User: The target is the PpiC domain of the chaperone SurA from Albidiferax ferrireducens.

Target sequence: VQQINLAQVLVSVPDTATPVQVTALQARAQRALARARAGEDFVTLVREFSDASDKASLANGGELGLRTADRYPPLFLEATHNLAVGEISALVRSGAGFHILKVLE

Starting minibinder: SEEEEFNEVVDALIEIAKEFKEDGGSEEELQEVLSIIITPFAEDDERVEEFLEAVLERYKGYDKEKIERIFKRIIEEMNS

This is the structural model for those sequences.
Amino acid sequence: VQQINLAQVLVSVPDTATPVQVTALQARAQRALARARAGEDFVTLVREFSDASDKASLANGGELGLRTADRYPPLFLEATHNLAVGEISALVRSGAGFHILKVLE
Amino acid sequence: SEEEEFNEVVDALIEIAKEFKEDGGSEEELQEVLSIIITPFAEDDERVEEFLEAVLERYKGYDKEKIERIFKRIIEEMNS
């Protein structure tokens, strides 16, 4: 059974965000995406841009953990299924906010 | 309200300009980021010009000529 490890930068969008605030957070996430695709260290981007509340996640560079595909959200799989190790996804919008995903293994 | 939304957009644009001044970044990159914020909230060229005027009035820290050039290109993109 194939296992996949992904890392993420999450730019959180609060439930109370106004349309302007959502759009500003999208712009912030787009800036992070551009830097990730330019080769900037992903751990650095996690620390700079990620609003994840889990300190353990921030400490491990945004890694979500080695797991089988069925244990990831379908949106993450759709965004990453054609990517090679080291490649960066397009921006993914979820209820939590904007995600930038990197395939680790 | 429309006035609250207008000011909210202007504030967001200014915050982006401040970030680029502090951290650096290309004019092309700044244009892309500002366009993401402006386009959903500007019905026409006049609205984009109102945003520009407010940004320049309220924030003097970024290169005025660059901001003006960027806003003109955003207007051109909206009309293409």
């Amino acid at each position: 059974v194939q296992q996949i490890n992904l890392a993420q930068v999450l730019v959180s969008v609060p439930d109370t965000a106004t349309p302007v605030q959502v759009t500003a957070l999208q712009a912030r996430a787009q800036r992070a995406l551009a830097r990730a695709r330019a080769g900037e260290d992903f751990v650095t981007l996690v620390r700079e841009f990620s609003d994840a509340s889990d300190k353990a996640s921030l400490a491990n560079g945004g890694e979500l953990g080695l797991r089988t595909a069925d244990r990831y959200p379908p949106l993450f799989l759709e965004a990453t299924h054609n990517l090679a190790v080291g490649e960066i996804s397009a921006l993914v919008r979820s209820g939590a906010g904007f995600h930038i995903l990197k395939v680790l293994e | 309200s429309e006035e609250e939304e207008f000011n909210e957009v202007v504030d967001a644009l200014i915050e982006i300009a401040k970030e680029f001044k502090e951290d650096g970044g290309s004019e092309e990159e700044l244009q892309e980021v500002l366009s993401i914020i402006i386009t959903p909230f500007a019905e026409d060229d006049e609205r984009v010009e109102e945003f520009l005027e407010a940004v320049l009035e309220r924030y003097k820290g970024y290169d005025k000529e660059k901001i003006e050039r960027i806003f003109k290109r955003i207007i051109e993109e909206m009309n293409s």

Reply: None of these binders has been made or tested, so structures and binding outcomes alike are predictions.

User: What is the verdict on the binder replacements S26T and V33S: a help, a hindrance, or neither?

Reply: A predicted help, so this variant becomes the parent. In the binder's second helix, Val33 rests against target Ala27, whereas the smaller, polar Ser33 only grazes Ala27 and Arg31. Loop position 26 has no stable contact either way. The contacts don't explain the gain.

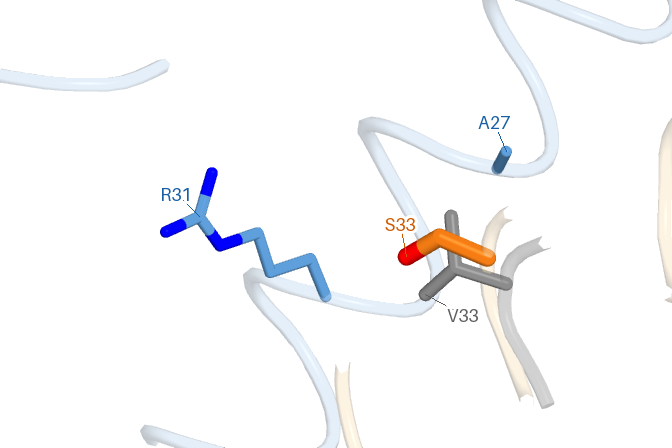
V33S beside target Ala27 and Arg31, with the old side chain gray, the new one orange and target residues blue. The close-ups each come from a single predicted structure, whose polar contacts are dashed; only those that persist from model to model count as bonds in the text.

User: Do E32D and I37E weaken binding?

Reply: Yes, severely, in the prediction, and no reliable bound structure emerges. The parent's Ile37, in the second helix, covers target Thr23, Ala24 and Ala27, a largely nonpolar patch where burying a carboxylate is probably costly. The shorter Asp32 might also miss Glu32's hydrogen bond to target Gln30.

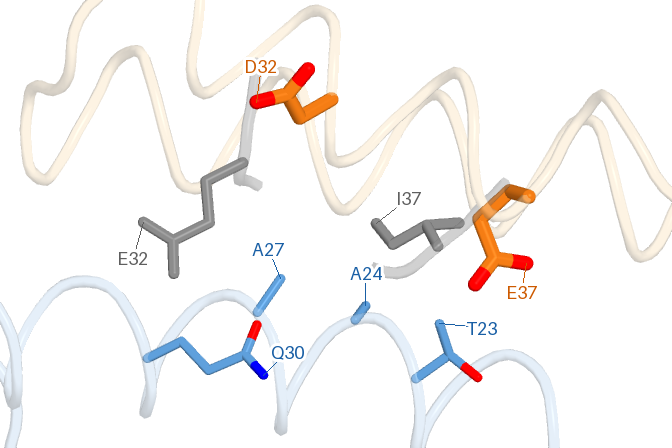
I37E and E32D with target Thr23, Ala24, Ala27 and Gln30.

User: Which way does affinity move with E8N, D23E, G24L and E32I?

Reply: Sharply downward, by prediction, leaving the binder's placement uncertain. In the parent's first helix, Glu8 hydrogen-bonds to target Thr18 and lies against Val20, while Asp23 sits near the like-charged target Glu48. The backbone of loop residue Gly24 bonds to target Arg31, and leucine may strain that turn. Ile32's side chain cannot hydrogen-bond to target Gln30. Any of these could contribute.

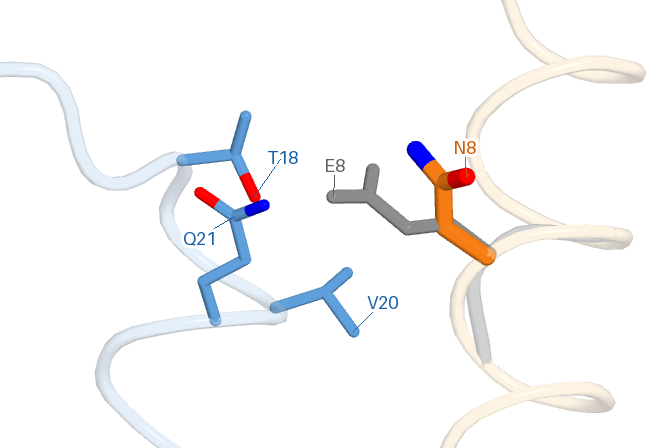
E8N laid onto the parent's pose, near target Thr18, Val20 and Gln21.

User: Would I regret ordering a variant with E5Q, V9L, A12Q and E32K?

Reply: Probably; predicted binding is far worse, with no dependable docking. Binder Glu5, Val9 and Ala12 line the first helix opposite target Val20, with Val9 making the firmest contact. Larger residues at 9 and 12 may crowd that spot, though the accompanying changes at 5 and 32 prevent a firm conclusion.

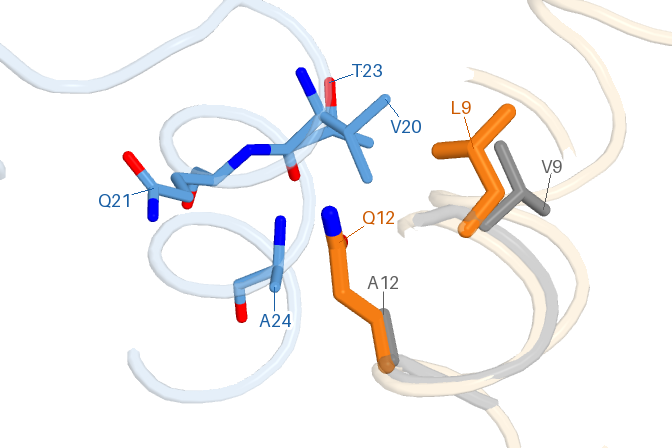
A12Q and V9L overlaid on the parent's pose, facing target Val20, Gln21, Thr23 and Ala24.

User: Classify E8D, E32K, S33T and P40G together as affinity-enhancing, affinity-reducing or neutral.

Reply: Neutral in the prediction, so the parent stays. Asp8 still meets target Val20 but loses Thr18, Lys32 gives up the bond to target Gln30, and Gly40 drops proline's faint touch on target Thr23. Binder Ile36 and Ile37 also lose target Gln26 and Ala27, respectively. Perhaps compensating, Thr33 settles against Ala27 and binder Glu29 forms a salt bridge with target Arg31.

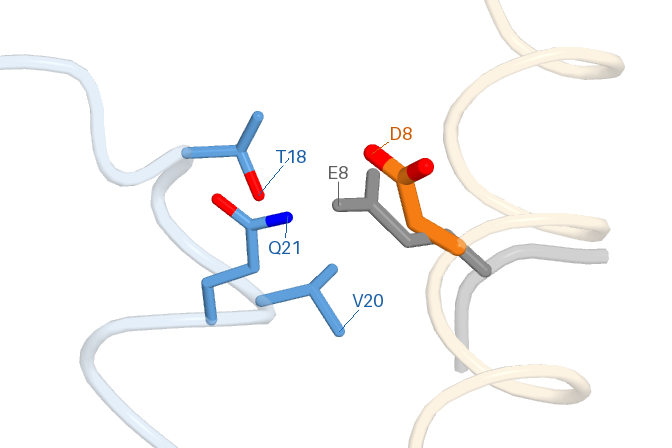
E8D next to target Thr18, Val20 and Gln21.

User: Say what E8F, D23Y, E32F and I37V do to the interaction.

Reply: They are predicted to loosen it greatly, and no convincing complex forms. Three acids become bulky aromatics, removing the groups that hydrogen-bond to target Thr18 and Gln30. Valine also offers less surface than Ile37 for covering target Ala24 and Ala27. Any relief of the repulsion between binder Asp23 and target Glu48 appears insufficient.

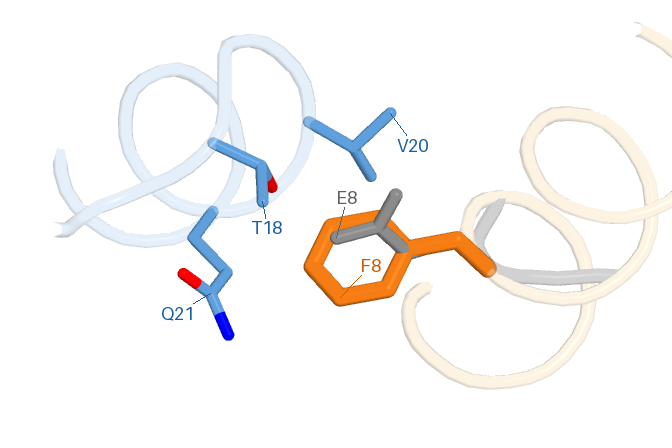
E8F superimposed on the parent's pose, with target Thr18, Val20 and Gln21.

User: Are E5D, E19D, F20L and E32R a help, a hindrance, or neither?

Reply: Neither, really, according to the prediction, and they are not kept. In the first helix, Leu20 leans on target Arg31 as Phe20 does, so a ring seems unnecessary, and Asp19 still skims that arginine. Asp5 and Arg32 make no lasting contact. Binder Asp23 gains a salt bridge to Arg31 while Gly24 loses its backbone bond there. Again, the bond from position 32 to target Gln30 looks dispensable.

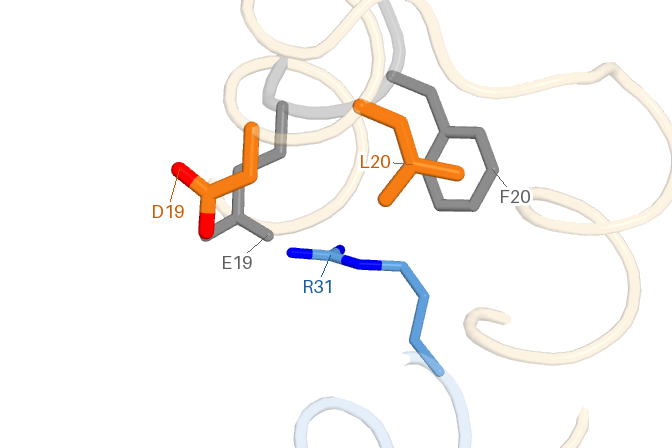
F20L and E19D around target Arg31.

User: Does combining E5D, E8L, F20Y and E32R weaken binding?

Reply: Yes, the predicted loss is large, with no trustworthy binding arrangement. E5D and E32R are tolerated in the preceding variant, so suspicion falls on the other two. Leu8 cannot form Glu8's side-chain hydrogen bond to target Thr18, and Tyr20 adds a hydroxyl to the ring that lies against target Arg31.

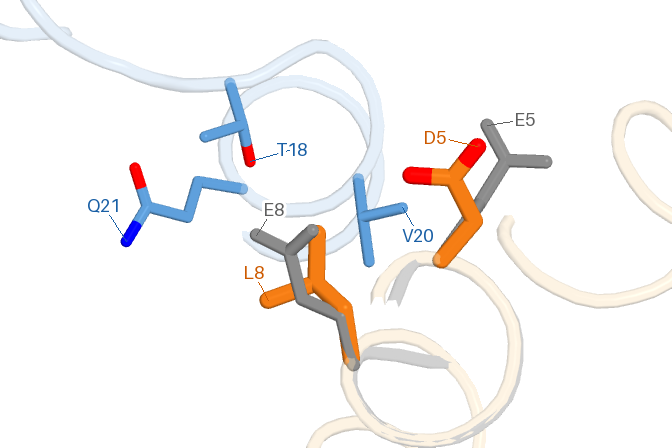
E8L and E5D placed on the parent's pose, near target Thr18, Val20 and Gln21.

User: Where does affinity go with F20R and I36K?

Reply: Steeply downward in the model, which cannot place the binder with confidence. The parent's Ile36, in the second helix, spans target Gln26, Ala27 and Gln30, and a flexible, charged lysine probably fits poorly over that alanine. Arg20 also brings positive charge toward target Arg31. This pair alone cannot separate the two effects.

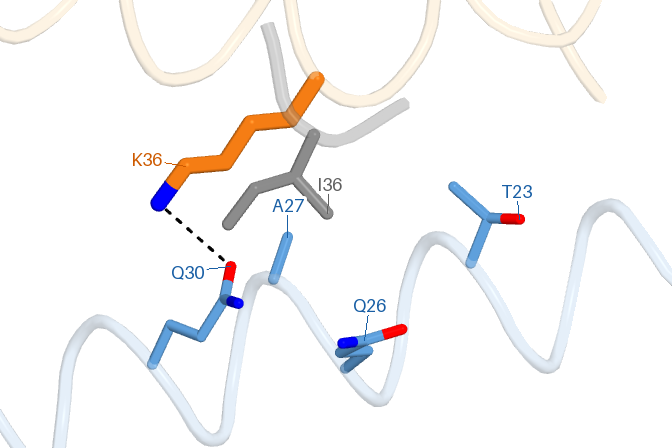
I36K opposite target Thr23, Gln26, Ala27 and Gln30.

User: Is E5M, E8V, V9I and E19K an order I'd regret?

Reply: Probably; computed binding falls a long way, and the bound position is unresolved. Three replacements add hydrophobic surface around target Val20, but Val8 removes the acid beside target Thr18, and Ile9 may be too large. Lys19 also puts a positive charge near target Arg31, which Glu19 only brushes in the parent.

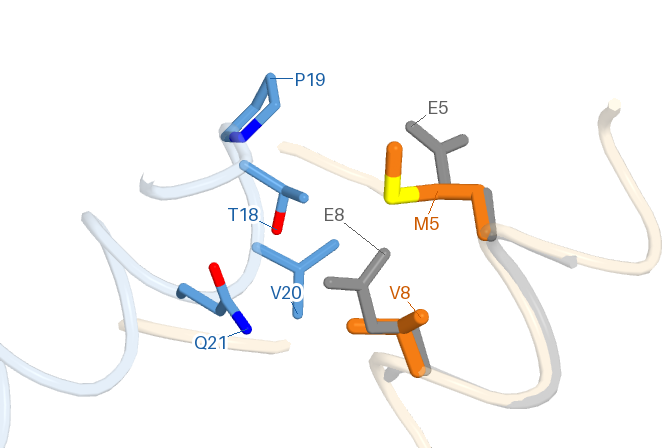
E8V and E5M mapped onto the parent's pose, with target Thr18, Pro19, Val20 and Gln21.

User: How would you classify E8Y with E32D?

Reply: Strongly affinity-reducing, as modelled, with no credible pose. Tyrosine puts a large ring where Glu8 meets target Thr18 and Val20, and aspartate shortens the reach toward target Gln30. Since that Gln30 bond can be lost harmlessly, position 8 is the likelier cause, although E32D also appears in an earlier poor variant.

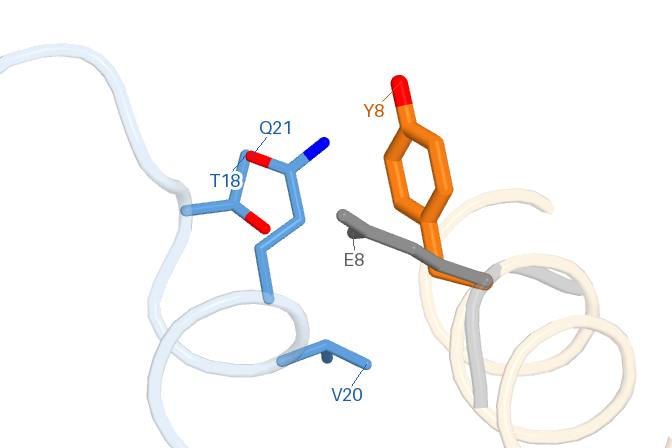
E8Y set on the parent's pose, beside target Thr18, Val20 and Gln21.

User: What do I16F, F20R, I36T and P40E do to the interaction?

Reply: They tighten it in the prediction, making this the new parent. In the first helix, Ile16 hardly reaches target Ala27, but Phe16 covers both Ala24 and Ala27, plausibly filling space above these small residues. Thr36 keeps Ala27, lets go of target Gln26 and hydrogen-bonds to Gln30. Glu40 lies more fully against target Thr23 than proline does.

Arg20 rests on target Arg31 despite their like charges, perhaps eased by binder Asp23's new salt bridge to Arg31. That tolerance points toward Lys36 as the earlier problem. The gain survives three lost contacts, binder Gly24 to Arg31, Glu32 to Gln30 and Ile37 to Ala27, but no single replacement can claim it.

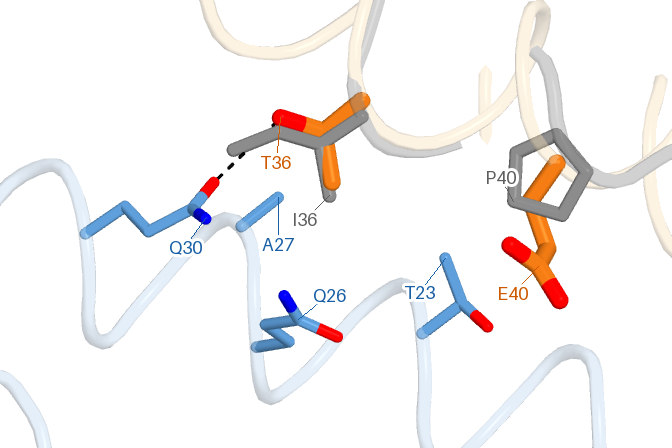
I36T and P40E with target Thr23, Gln26, Ala27 and Gln30.

User: What is your verdict on F16Y, E29Q, S33M and T36L?

Reply: A major predicted hindrance, leaving no well-defined complex. Binder positions 16, 33 and 36 all face target Ala27, so enlarging them together may overfill the space. Tyr16 could also bury a hydroxyl, Leu36 cannot keep threonine's bond to target Gln30, and Gln29 removes a negative charge near target Arg31.

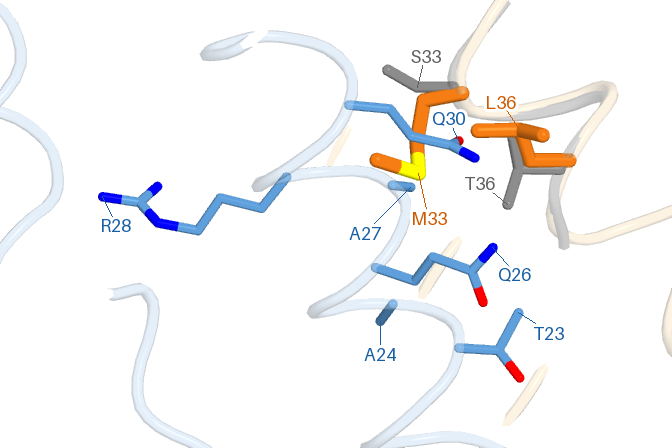
T36L and S33M laid onto the parent's pose, along target Ala24, Gln26, Ala27 and Gln30.

User: Do I14V and T36I weaken binding?

Reply: Yes, predicted binding is worse, so the parent stands. Ile36 touches target Ala27 and Gln30 without threonine's hydrogen bond, while binder Ile37 regains Ala27. Position 14, in the first helix, has no stable target contact either way. The cost could come from the lost bond or from valine altering the binder's own packing.

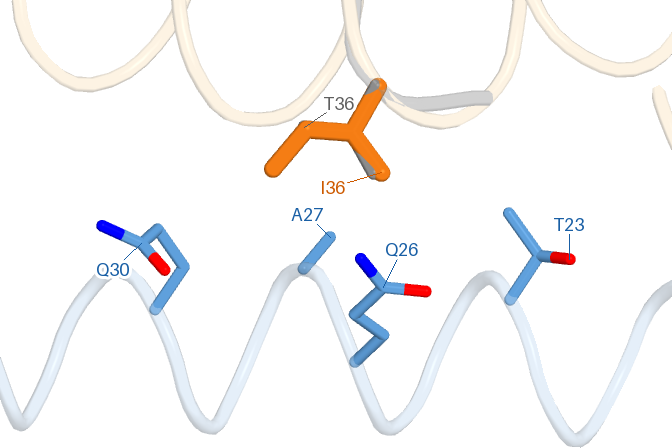
T36I facing target Thr23, Gln26, Ala27 and Gln30.

User: Which direction does affinity take with E29W and I37H?

Reply: Far downward, by prediction, and the docking becomes unreliable. The parent's Ile37 sits on target Ala24, where a polar histidine ring probably fits badly. Trp29 meanwhile puts bulk in place of an acid at the edge of target Arg31. Either may be responsible.

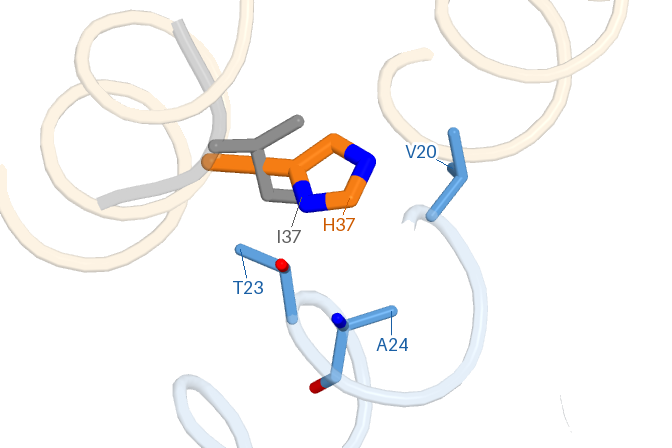
I37H overlaid on the parent's pose, near target Val20, Thr23 and Ala24.

User: Would I regret E5L, E8R, R20Q and E29R?

Reply: Probably; binding is expected to be much worse, and no clear bound structure appears. Arg8 reverses the charge beside target Thr18, and Arg29 does so near target Arg31. Leu5 changes a marginal contact with target Val20, while Gln20 shortens the side chain resting on Arg31. The result fits a preference for acid at position 8 without proving it.

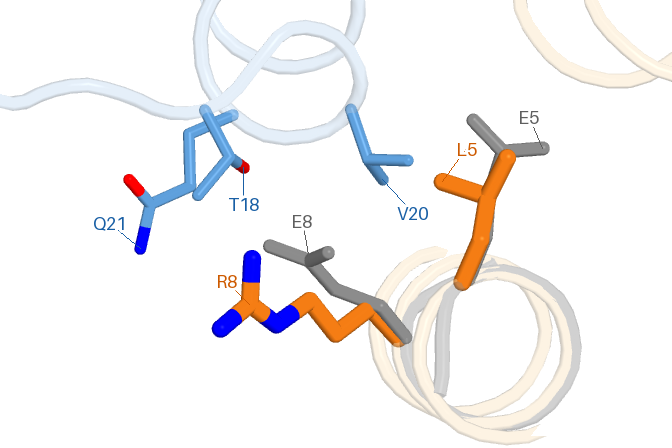
E8R and E5L superimposed on the parent's pose, with target Thr18, Val20 and Gln21.

User: Classify the variant carrying R20F, S33A, E40P and Y62M.

Reply: Affinity-reducing in the prediction, so it is set aside. Phe20 and Pro40 only skim target Arg31 and Thr23, where Arg20 and Glu40 make fuller contact. Binder Phe16 loses target Ala24, and binder Asp23 lies near the like-charged target Glu48. Ala33 makes only light contacts, and loop position 62 none that persist. New contacts from binder Glu29 to target Ala34 and binder Glu32 to target Gln30 apparently don't compensate.

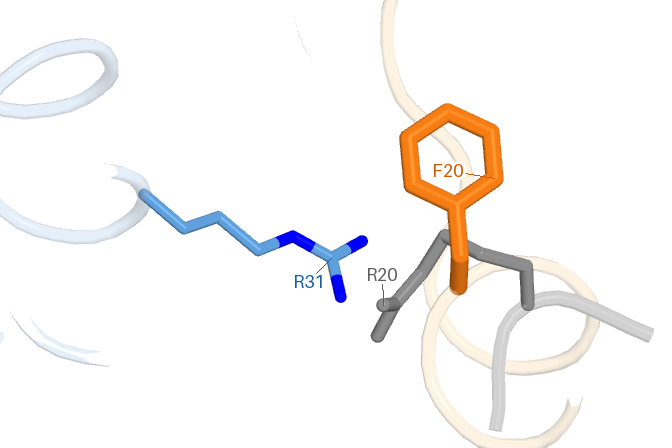
R20F beside target Arg31.

User: Say what E3Q, D11G, T36I and E77K do to the interaction.

Reply: They are predicted to tighten it, and all four are kept. Ile36 trades threonine's hydrogen bond for packing against target Gln30 and still covers Ala27. Positions 3 and 11 in the first helix and 77 in the fourth have no stable target contact, though their replacements make the binder less negative. Since T36I also occurs in the weaker variant with I14V, its companions seem to matter, in ways the contacts don't reveal.

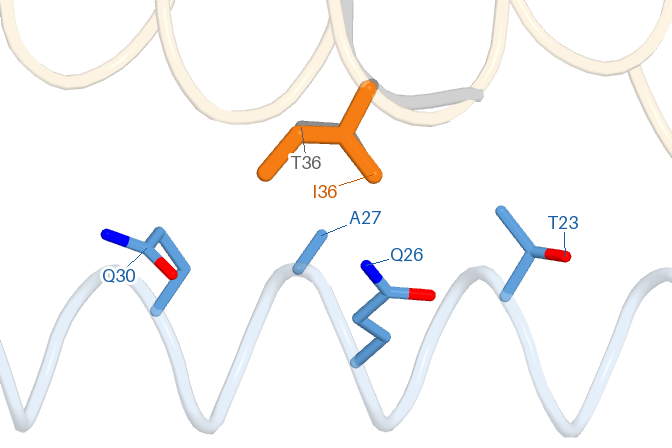
T36I against target Thr23, Gln26, Ala27 and Gln30.

User: Which design is best overall?

Reply: That last variant, which has a confidently modelled interface and far better predicted binding than the start. It carries E3Q, D11G, I16F, F20R, S26T, V33S, P40E and E77K, with position 36 back at isoleucine.

Final sequence: SEQEEFNEVVGALIEFAKERKEDGGTEEELQESLSIIITEFAEDDERVEEFLEAVLERYKGYDKEKIERIFKRIIEKMNS

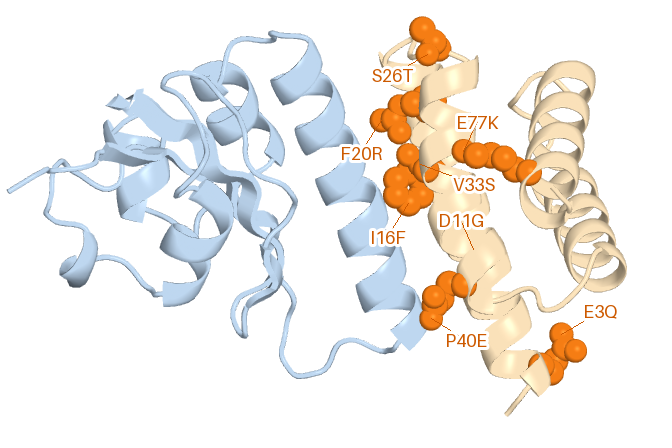
The final complex, with the target pale blue, the binder pale orange and side chains that differ from the start as orange spheres.

User: What does this target want from a binder?

Reply: The predictions favor nonpolar cover along the target helix from Pro19 to Arg31, with charged groups at its ends. Binder Phe16 lies over target Ala24, Ala27 and Arg28, Ile37 over the same two alanines, Val9 on Val20, and Phe41 on Pro19, Val20 and Thr23. Binder position 36 accepts isoleucine or threonine against target Ala27 and Gln30, with a small residue nearby at 33.

At one end, the predictions favor an acid at binder position 8, where glutamate bonds to target Thr18 and aspartate is tolerated. At the other, binder Asp23 pairs with target Arg31, while position 20 can offer it arginine, leucine or phenylalanine. Binder Glu40 adds contact with target Thr23.

They disfavor non-acidic residues at binder position 8, replacing Ile37, lysine at 36, and added bulk at 9, 12 or 33. Each warning comes from variants with several replacements, so these remain inferences about predicted binding.